# Side-chain swaps in a nanobody against Kelch-like protein 13

Target, the BACK domain of human Kelch-like protein 13: CVEVGRIANTYNLTEVDKYVNSFVLKNFPALLSTGEFLKLPFERLAFVLSSNSLKHCTELELFKATCRWLRLEEPRMDFAAKLMKNIRFPLMTPQELINYVQ

Starting nanobody binder, numbered sequentially along its chain: EVQLVESGGGLVQPGGSLRLSCAASGFIFLLTIFSWVRQAPGKGLEWIGTIFPSGNTNYNPSLKSLVTISRDNSKNTLYLQMNSLRAEDTATYYCAALQLGDDPYSDDLKVYWGQGTTVTVSS

The predicted pose of the binder on its target:
Amino acid sequence: CVEVGRIANTYNLTEVDKYVNSFVLKNFPALLSTGEFLKLPFERLAFVLSSNSLKHCTELELFKATCRWLRLEEPRMDFAAKLMKNIRFPLMTPQELINYVQ
Amino acid sequence: EVQLVESGGGLVQPGGSLRLSCAASGFIFLLTIFSWVRQAPGKGLEWIGTIFPSGNTNYNPSLKSLVTISRDNSKNTLYLQMNSLRAEDTATYYCAALQLGDDPYSDDLKVYWGQGTTVTVSS
Repeated sequence: CVEVGRIANTYNLTEVDKYVNSFVLKNFPALLSTGEFLKLPFERLAFVLSSNSLKHCTELELFKATCRWLRLEEPRMDFAAKLMKNIRFPLMTPQELINYVQ
Repeated sequence: EVQLVESGGGLVQPGGSLRLSCAASGFIFLLTIFSWVRQAPGKGLEWIGTIFPSGNTNYNPSLKSLVTISRDNSKNTLYLQMNSLRAEDTATYYCAALQLGDDPYSDDLKVYWGQGTTVTVSS
């Protein structure tokens, strides 16, 4: 039935989307180190930045990555405010900031 | 070419208030982290606070009740509001900018300093 096929296709795409998000989140430190994260669309990057379970990445590293992503193409700058709100800047330590200021 | 220019310094009486400005040019202002730092005569640098692209701020705990940092993205200008000034607040006040460097294949952050503006608190 066409109706059943449409429902199954919709469900399958949703499960694939959840799987991709989970994969990107789990592998994000590797995506950072290789530069492959620059290929992510806005929605994938925003999902990763909003996650409380992102480990092994400092907020400073996430800030730098987000800046690199935004500067890659001019249309991406339209997302700057949305992406920056997902970075937990208050978690950056004064030590990290002072090391660069000095 | 990037540039930071502080202004608004001068002589102020104890208990007074003062707002300093930092005009930023040549930066990608929306992606830049800004800090205010001061140096009293004969002393080292003292961090005042930092304002992030999100608008969030972190302050030196010893100064938190006395200062407010804000940014005006439409004017590419950073502000430092200081209240209840005392003689120990006499210093040269600098703004500093932290921005990713121009190399798209590097994640090096670069630090840029203004020239400073002097505040003297004296009766």

All structures and binding effects here are computed predictions, not measurements.

## Variant 1

What does G55S/S106D/D108E do to the starting binder?

Prediction: The modelled interaction is about as strong as before. None of the old residues holds a steady target contact. E108 adds a hydrogen bond to target Y100, but other contacts come and go, leaving no net gain.

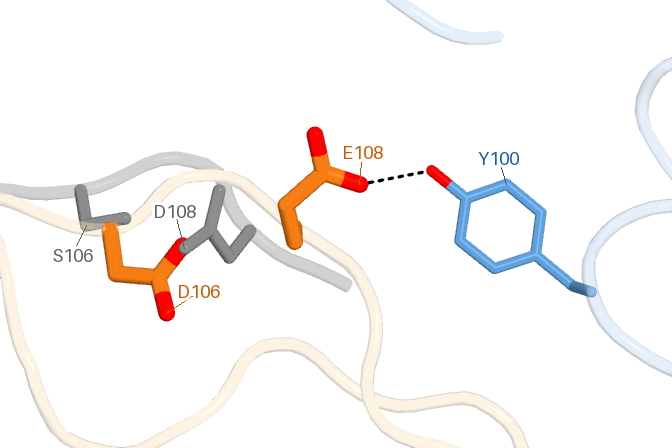
D108E and S106D near target Y100, with old side chains gray, new ones orange and target residues blue. Each close-up shows one of several predicted models, with close polar atoms joined by dashes; the text follows the consensus of the predictions, so the two can differ.

## Variant 2

How does I33L/L100E compare with the start?

Prediction: Predicted affinity probably falls. In CDR1, L33 keeps target F63 and adds F89. In CDR3, E100 retains a backbone hydrogen bond to target R71 but stops packing against it, and forms no salt bridge despite its basic neighbors. Either swap could be responsible.

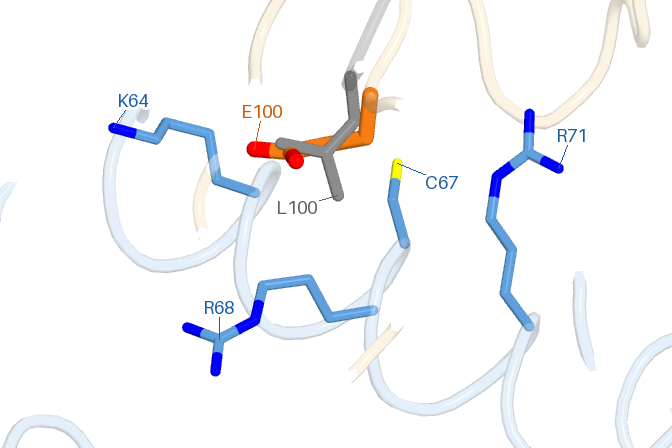
L100E beside target K64, C67, R68 and R71.

## Variant 3

What follows from I28N/N56I/D108E?

Prediction: The set is predicted to be harmless, with no advantage. Binder I28 rests on target R71, whereas N28 only grazes M77. I56 meets target P90 as asparagine does, and E108 finds no steady partner.

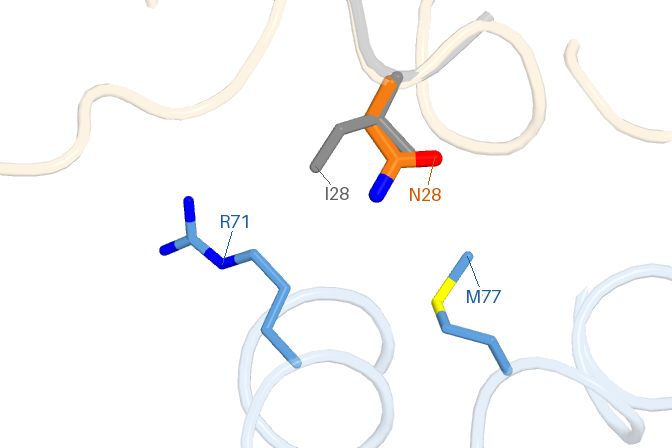
I28N with target R71 and M77.

## Variant 4

How does the binder fare with L100D/V111M?

Prediction: The modelled interaction gets much weaker. D100 forms a salt bridge with target K64 but gives up leucine's contacts with R68 and R71. M111 reaches beyond target Y100 to L97 and V101. Lost leucine packing may be the cost, though the swaps are not separated.

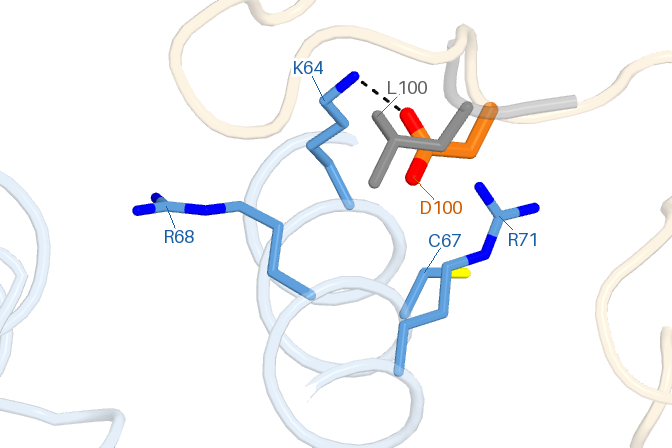
L100D among target K64, C67, R68 and R71.

## Variant 5

Does L31M/N56R change predicted affinity?

Prediction: It stays about level. M31 covers target C67, R71 and M77 just as leucine does, suggesting that another flexible hydrophobic side chain fits here. R56 keeps the contact with target P90.

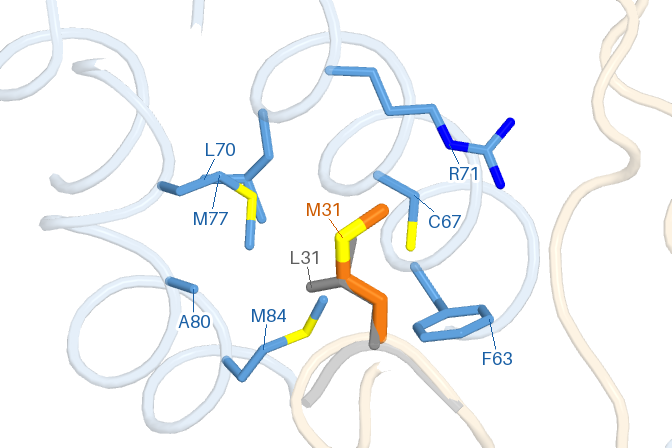
L31M with target residues including C67, L70, R71 and M77.

## Variant 6

Where does S54I/L100E/D107Y land?

Prediction: It comes out far behind in the prediction. The original residues touch target F89 and the helix running from K64 to R71. This variant cannot be placed reliably on the target, so no new contacts are available to explain the drop.

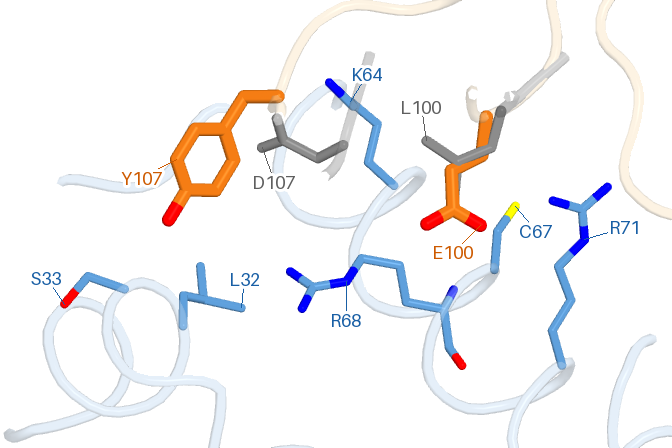
L100E and D107Y with target residues including K64, C67, R68 and R71.

## Variant 7

What is the effect of S54T/N56I/D108E?

Prediction: Predicted affinity rises slightly, making this the best design so far. In CDR2, T54 keeps target F89 and adds M84, plausibly through its extra methyl group. I56 stays on target P90, and E108 has no steady contact. Variant 3 shares those two swaps, which hints at a role for T54, but it also carries I28N.

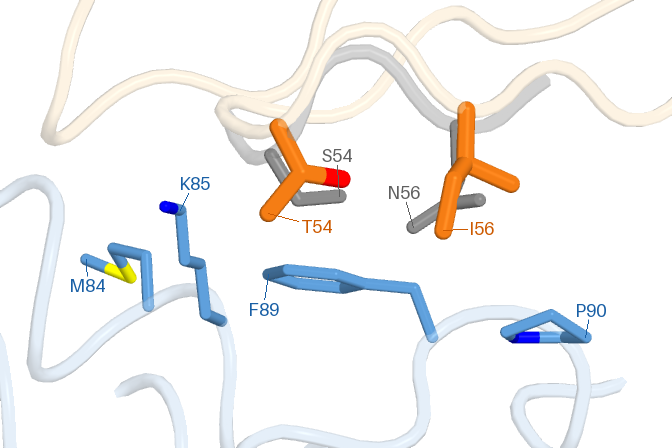
S54T and N56I beside target M84, K85, F89 and P90.

## Variant 8

How does T54S/V111S compare with variant 7?

Prediction: The two come out about even in the prediction. S54 lets go of target M84, while S111 trades valine's packing on target Y100 for contact with V101, including a hydrogen bond to its backbone. These changes may offset each other.

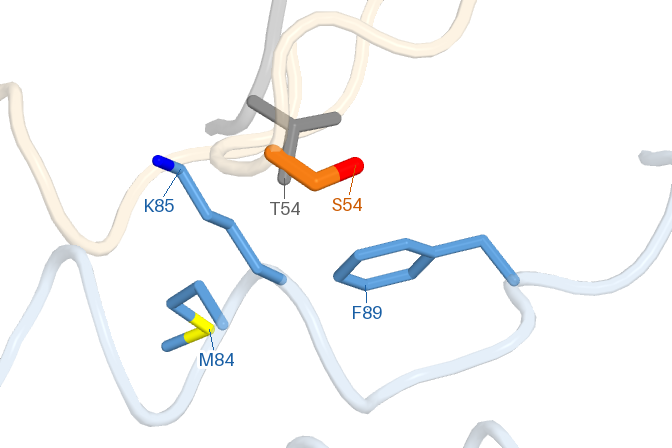
T54S with target M84, K85 and F89.

## Variant 9

What happens with F52W/P53E/N58F in CDR2?

Prediction: The trio is predicted to be very harmful. The binder shifts, W52 loses target L97 while reaching F63 and P90, and F58 settles on target F89 and L91. E53 keeps target M84 but loses proline's contact with F89. Added bulk and a charge may suit this hydrophobic patch poorly.

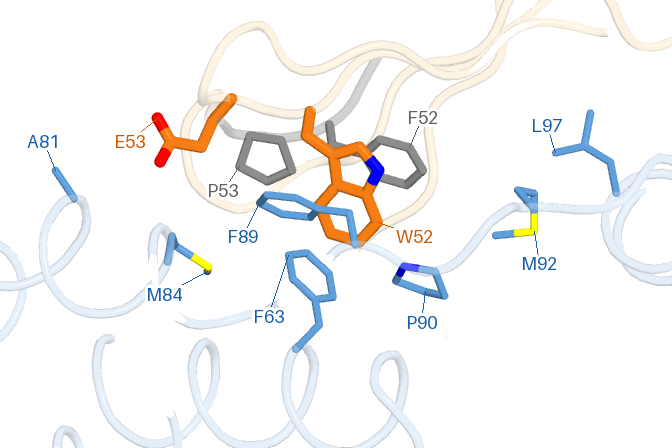
F52W and P53E with target residues including F63, M84, F89 and L97.

## Variant 10

What does F52L/L98I/L100D do?

Prediction: Predicted affinity hardly moves. In a shifted pose, binder L52 touches target R88 and F89 instead of F89 and L97, and binder position 98 moves from target Y100 to M92 and L97. D100 again trades target R68 and R71 for a K64 salt bridge. Compared with variant 4, this suggests that its effect depends on the surrounding sequence.

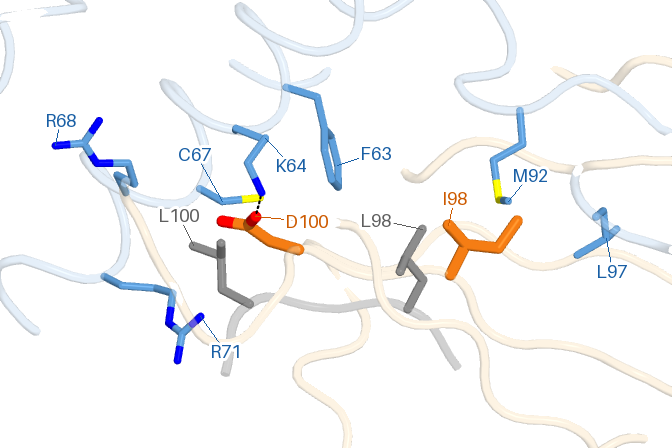
L100D and L98I with target residues including K64, C67, M92 and L97.

## Variant 11

How does T54S/I56R/Y105D turn out?

Prediction: The modelled interaction gets weaker. S54 loses target M84, and R56 leaves target P90 to merely brush I87, R88 and F89. Binder position 105 has no steady contact either way. S54 and R56 each appear in neutral variants, so the cause is unclear.

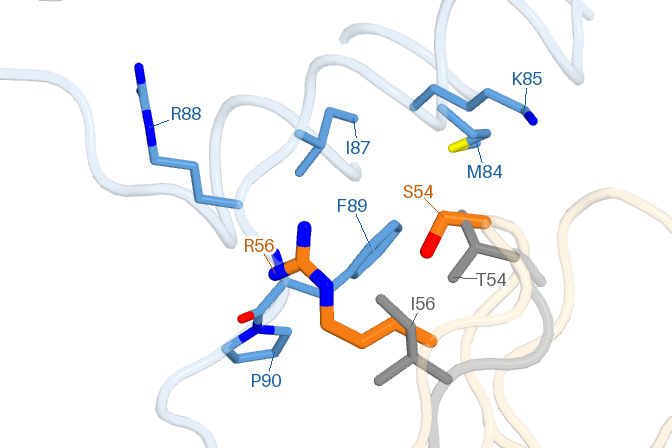
T54S and I56R with target residues including M84, R88, F89 and P90.

## Variant 12

What comes of Q99G/S106D/V111S in CDR3?

Prediction: The modelled interaction gets stronger, and this becomes the best design so far. D106 gains a backbone hydrogen bond to target R71, as does the binder's unchanged D103. S111 only skims target Y100, where valine packs, and binder position 99 still lacks a steady contact. The loop may settle differently, but no single swap can take the credit.

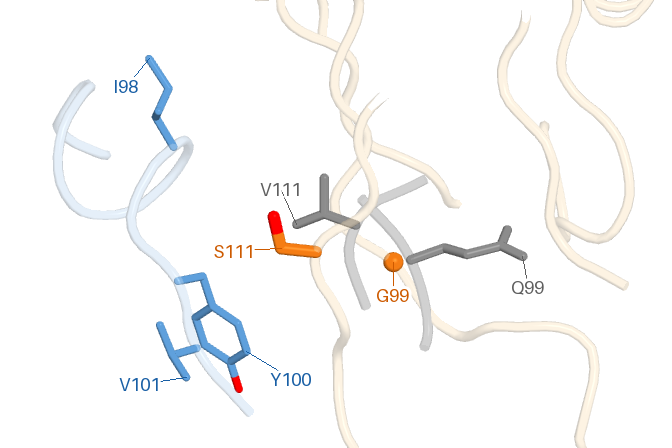
V111S and Q99G with target I98, Y100 and V101.

## Variant 13

How does T54S/D106S compare with variant 12?

Prediction: It comes out slightly behind in the prediction. S54 again loses target M84. S106 preserves the backbone hydrogen bond to target R71, so that bond does not require aspartate. Binder E108 also loses its salt bridge to target K64, which may contribute.

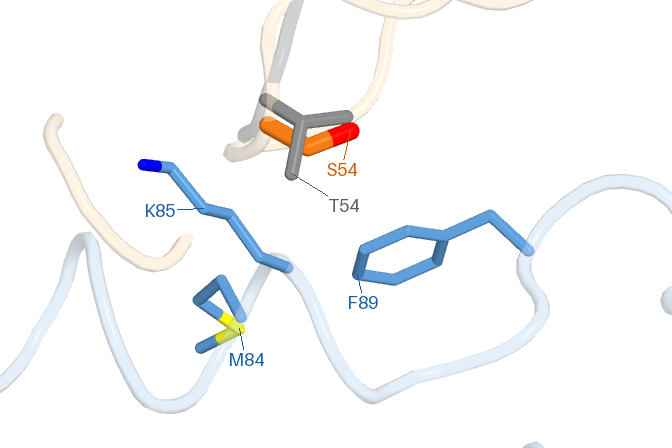
T54S next to target M84, K85 and F89.

## Variant 14

Which way, if any, does L31I/F52L/K110L move predicted affinity?

Prediction: It falls. I31 loses target L70, L52 loses target L97, and L110 lacks lysine's faint contacts with target Y100 and Q102. Different branching at binder position 31 and a smaller side chain at 52 may fill the hydrophobic surface less well, although F52L is tolerated in variant 10's shifted pose.

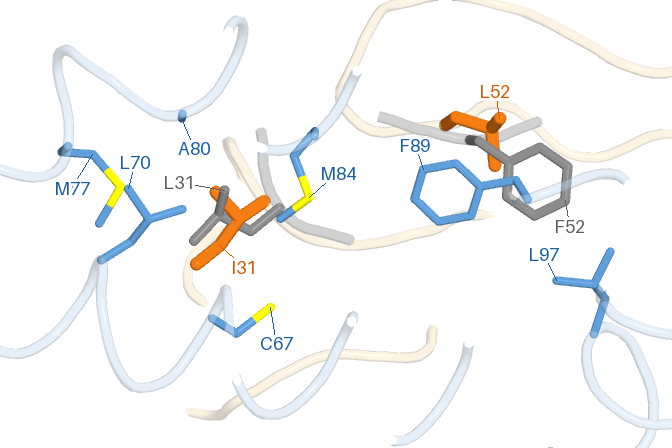
L31I and F52L with target residues including L70, M77, F89 and L97.

## Variant 15

What is the result of P53Y/D103E/D107Q?

Prediction: Predicted affinity falls sharply. The pose changes, and neutral Q107 lies against target R71 and L72 without aspartate's salt bridges to R68 and R71. Y53 keeps target M84 but loses F63 and F89, while E103 retains the backbone hydrogen bond to target R71. Lost charge pairing and lost packing are both plausible causes.

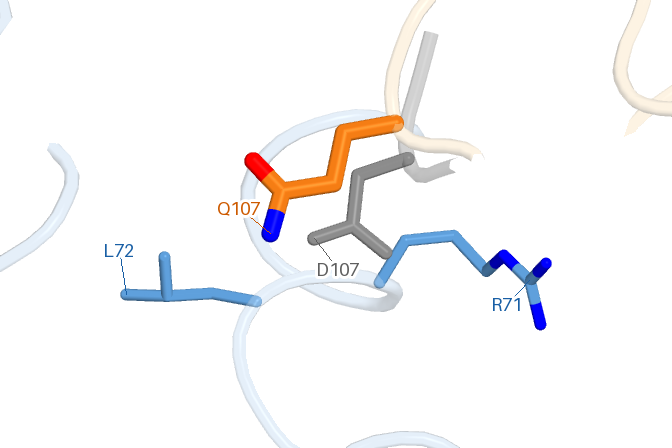
D107Q near target R71 and L72, with the old binder laid onto the new pose.

## Variant 16

How does the design respond to F29L/K110G?

Prediction: The pair is predicted to be slightly helpful and is carried into the best design so far. Binder position 29 has no steady contact before or after, and G110 drops lysine's light touch on target Y100 and Q102. Direct contacts do not explain the gain. It may be indirect, as binder T54 now reaches target K85 and binder E108 reaches target Q102.

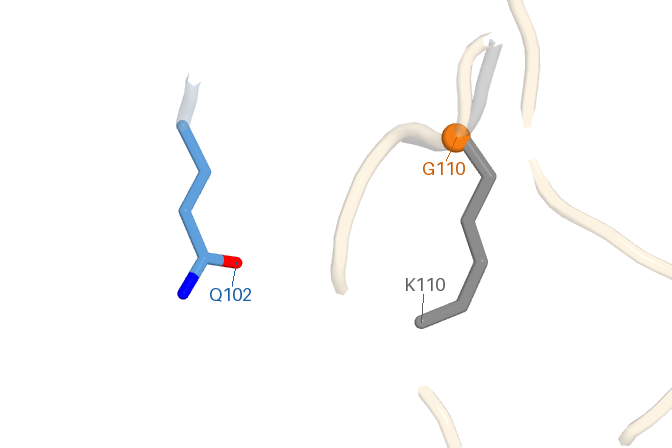
K110G with target Q102.

## Variant 17

Where does I28M/T50F stand against variant 16?

Prediction: The modelled interaction gets slightly weaker. M28 sits more fully on target M77, and F50 touches target L97 as threonine does. Binder I33 loses its own contact with L97, perhaps because the larger ring crowds that spot.

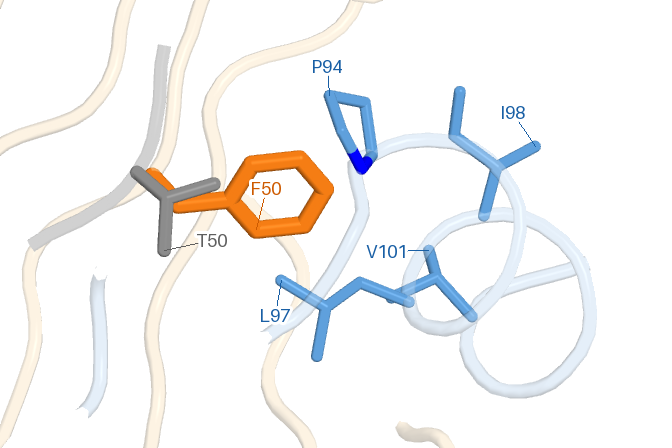
T50F among target P94, L97, I98 and V101.

## Variant 18

What does I33W/T54F/E108Q bring?

Prediction: Predicted affinity falls steeply. W33 adds target L60 to isoleucine's contacts, but the binder shifts. F54 exchanges target F89 for A81, and Q108 loses the salt bridge to target K64 and the packing on Q102. The large rings may disturb the fit, and the lost charge may add to the cost.

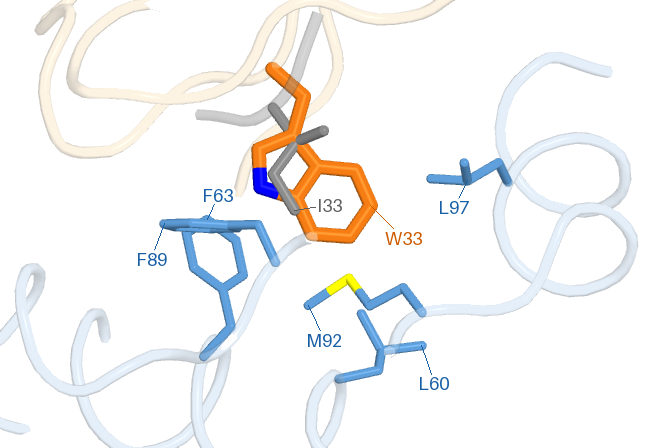
I33W with target L60, F63, F89, M92 and L97.

## The resulting design

Variant 16 is the overall best and comes out far ahead of the start in the prediction. It carries F29L/S54T/N56I/Q99G/S106D/D108E/K110G/V111S, accumulated through variants 7, 12 and 16.

Its sequence: EVQLVESGGGLVQPGGSLRLSCAASGFILLLTIFSWVRQAPGKGLEWIGTIFPTGITNYNPSLKSLVTISRDNSKNTLYLQMNSLRAEDTATYYCAALGLGDDPYDDELGSYWGQGTTVTVSS

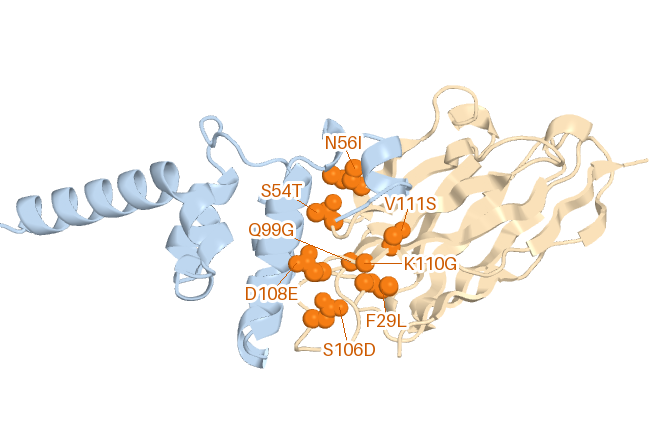
The final complex, with the target pale blue, the binder pale orange and side chains that differ from the start as orange spheres.

## What this target wants

The predictions favor closely fitting, mostly nonpolar side chains on the target's hydrophobic surface. Binder I33, T50, F52, P53 and T54 together cover target F63, M84, F89, M92 and L97. Binder L31 lies on target C67, L70 and M77, and methionine also appears tolerated there. Binder L98 and L109 meet target Y100, while framework residues V37, W47 and W113 gather on target I98.

Along the target's basic K64, R68 and R71, the predictions favor a CDR3 that combines packing with acidic side chains. Binder L100 supplies the packing, D107 and E108 form salt bridges, and positions 103 and 106 add backbone hydrogen bonds.

The predictions disfavor combinations that put larger aromatic rings at binder positions 33, 50, 52 or 54, replace P53, or remove the charge of D107 or E108. An acid in place of L100 never comes out ahead. Because every variant combines swaps, these cautions apply more firmly to the combinations than to any one residue.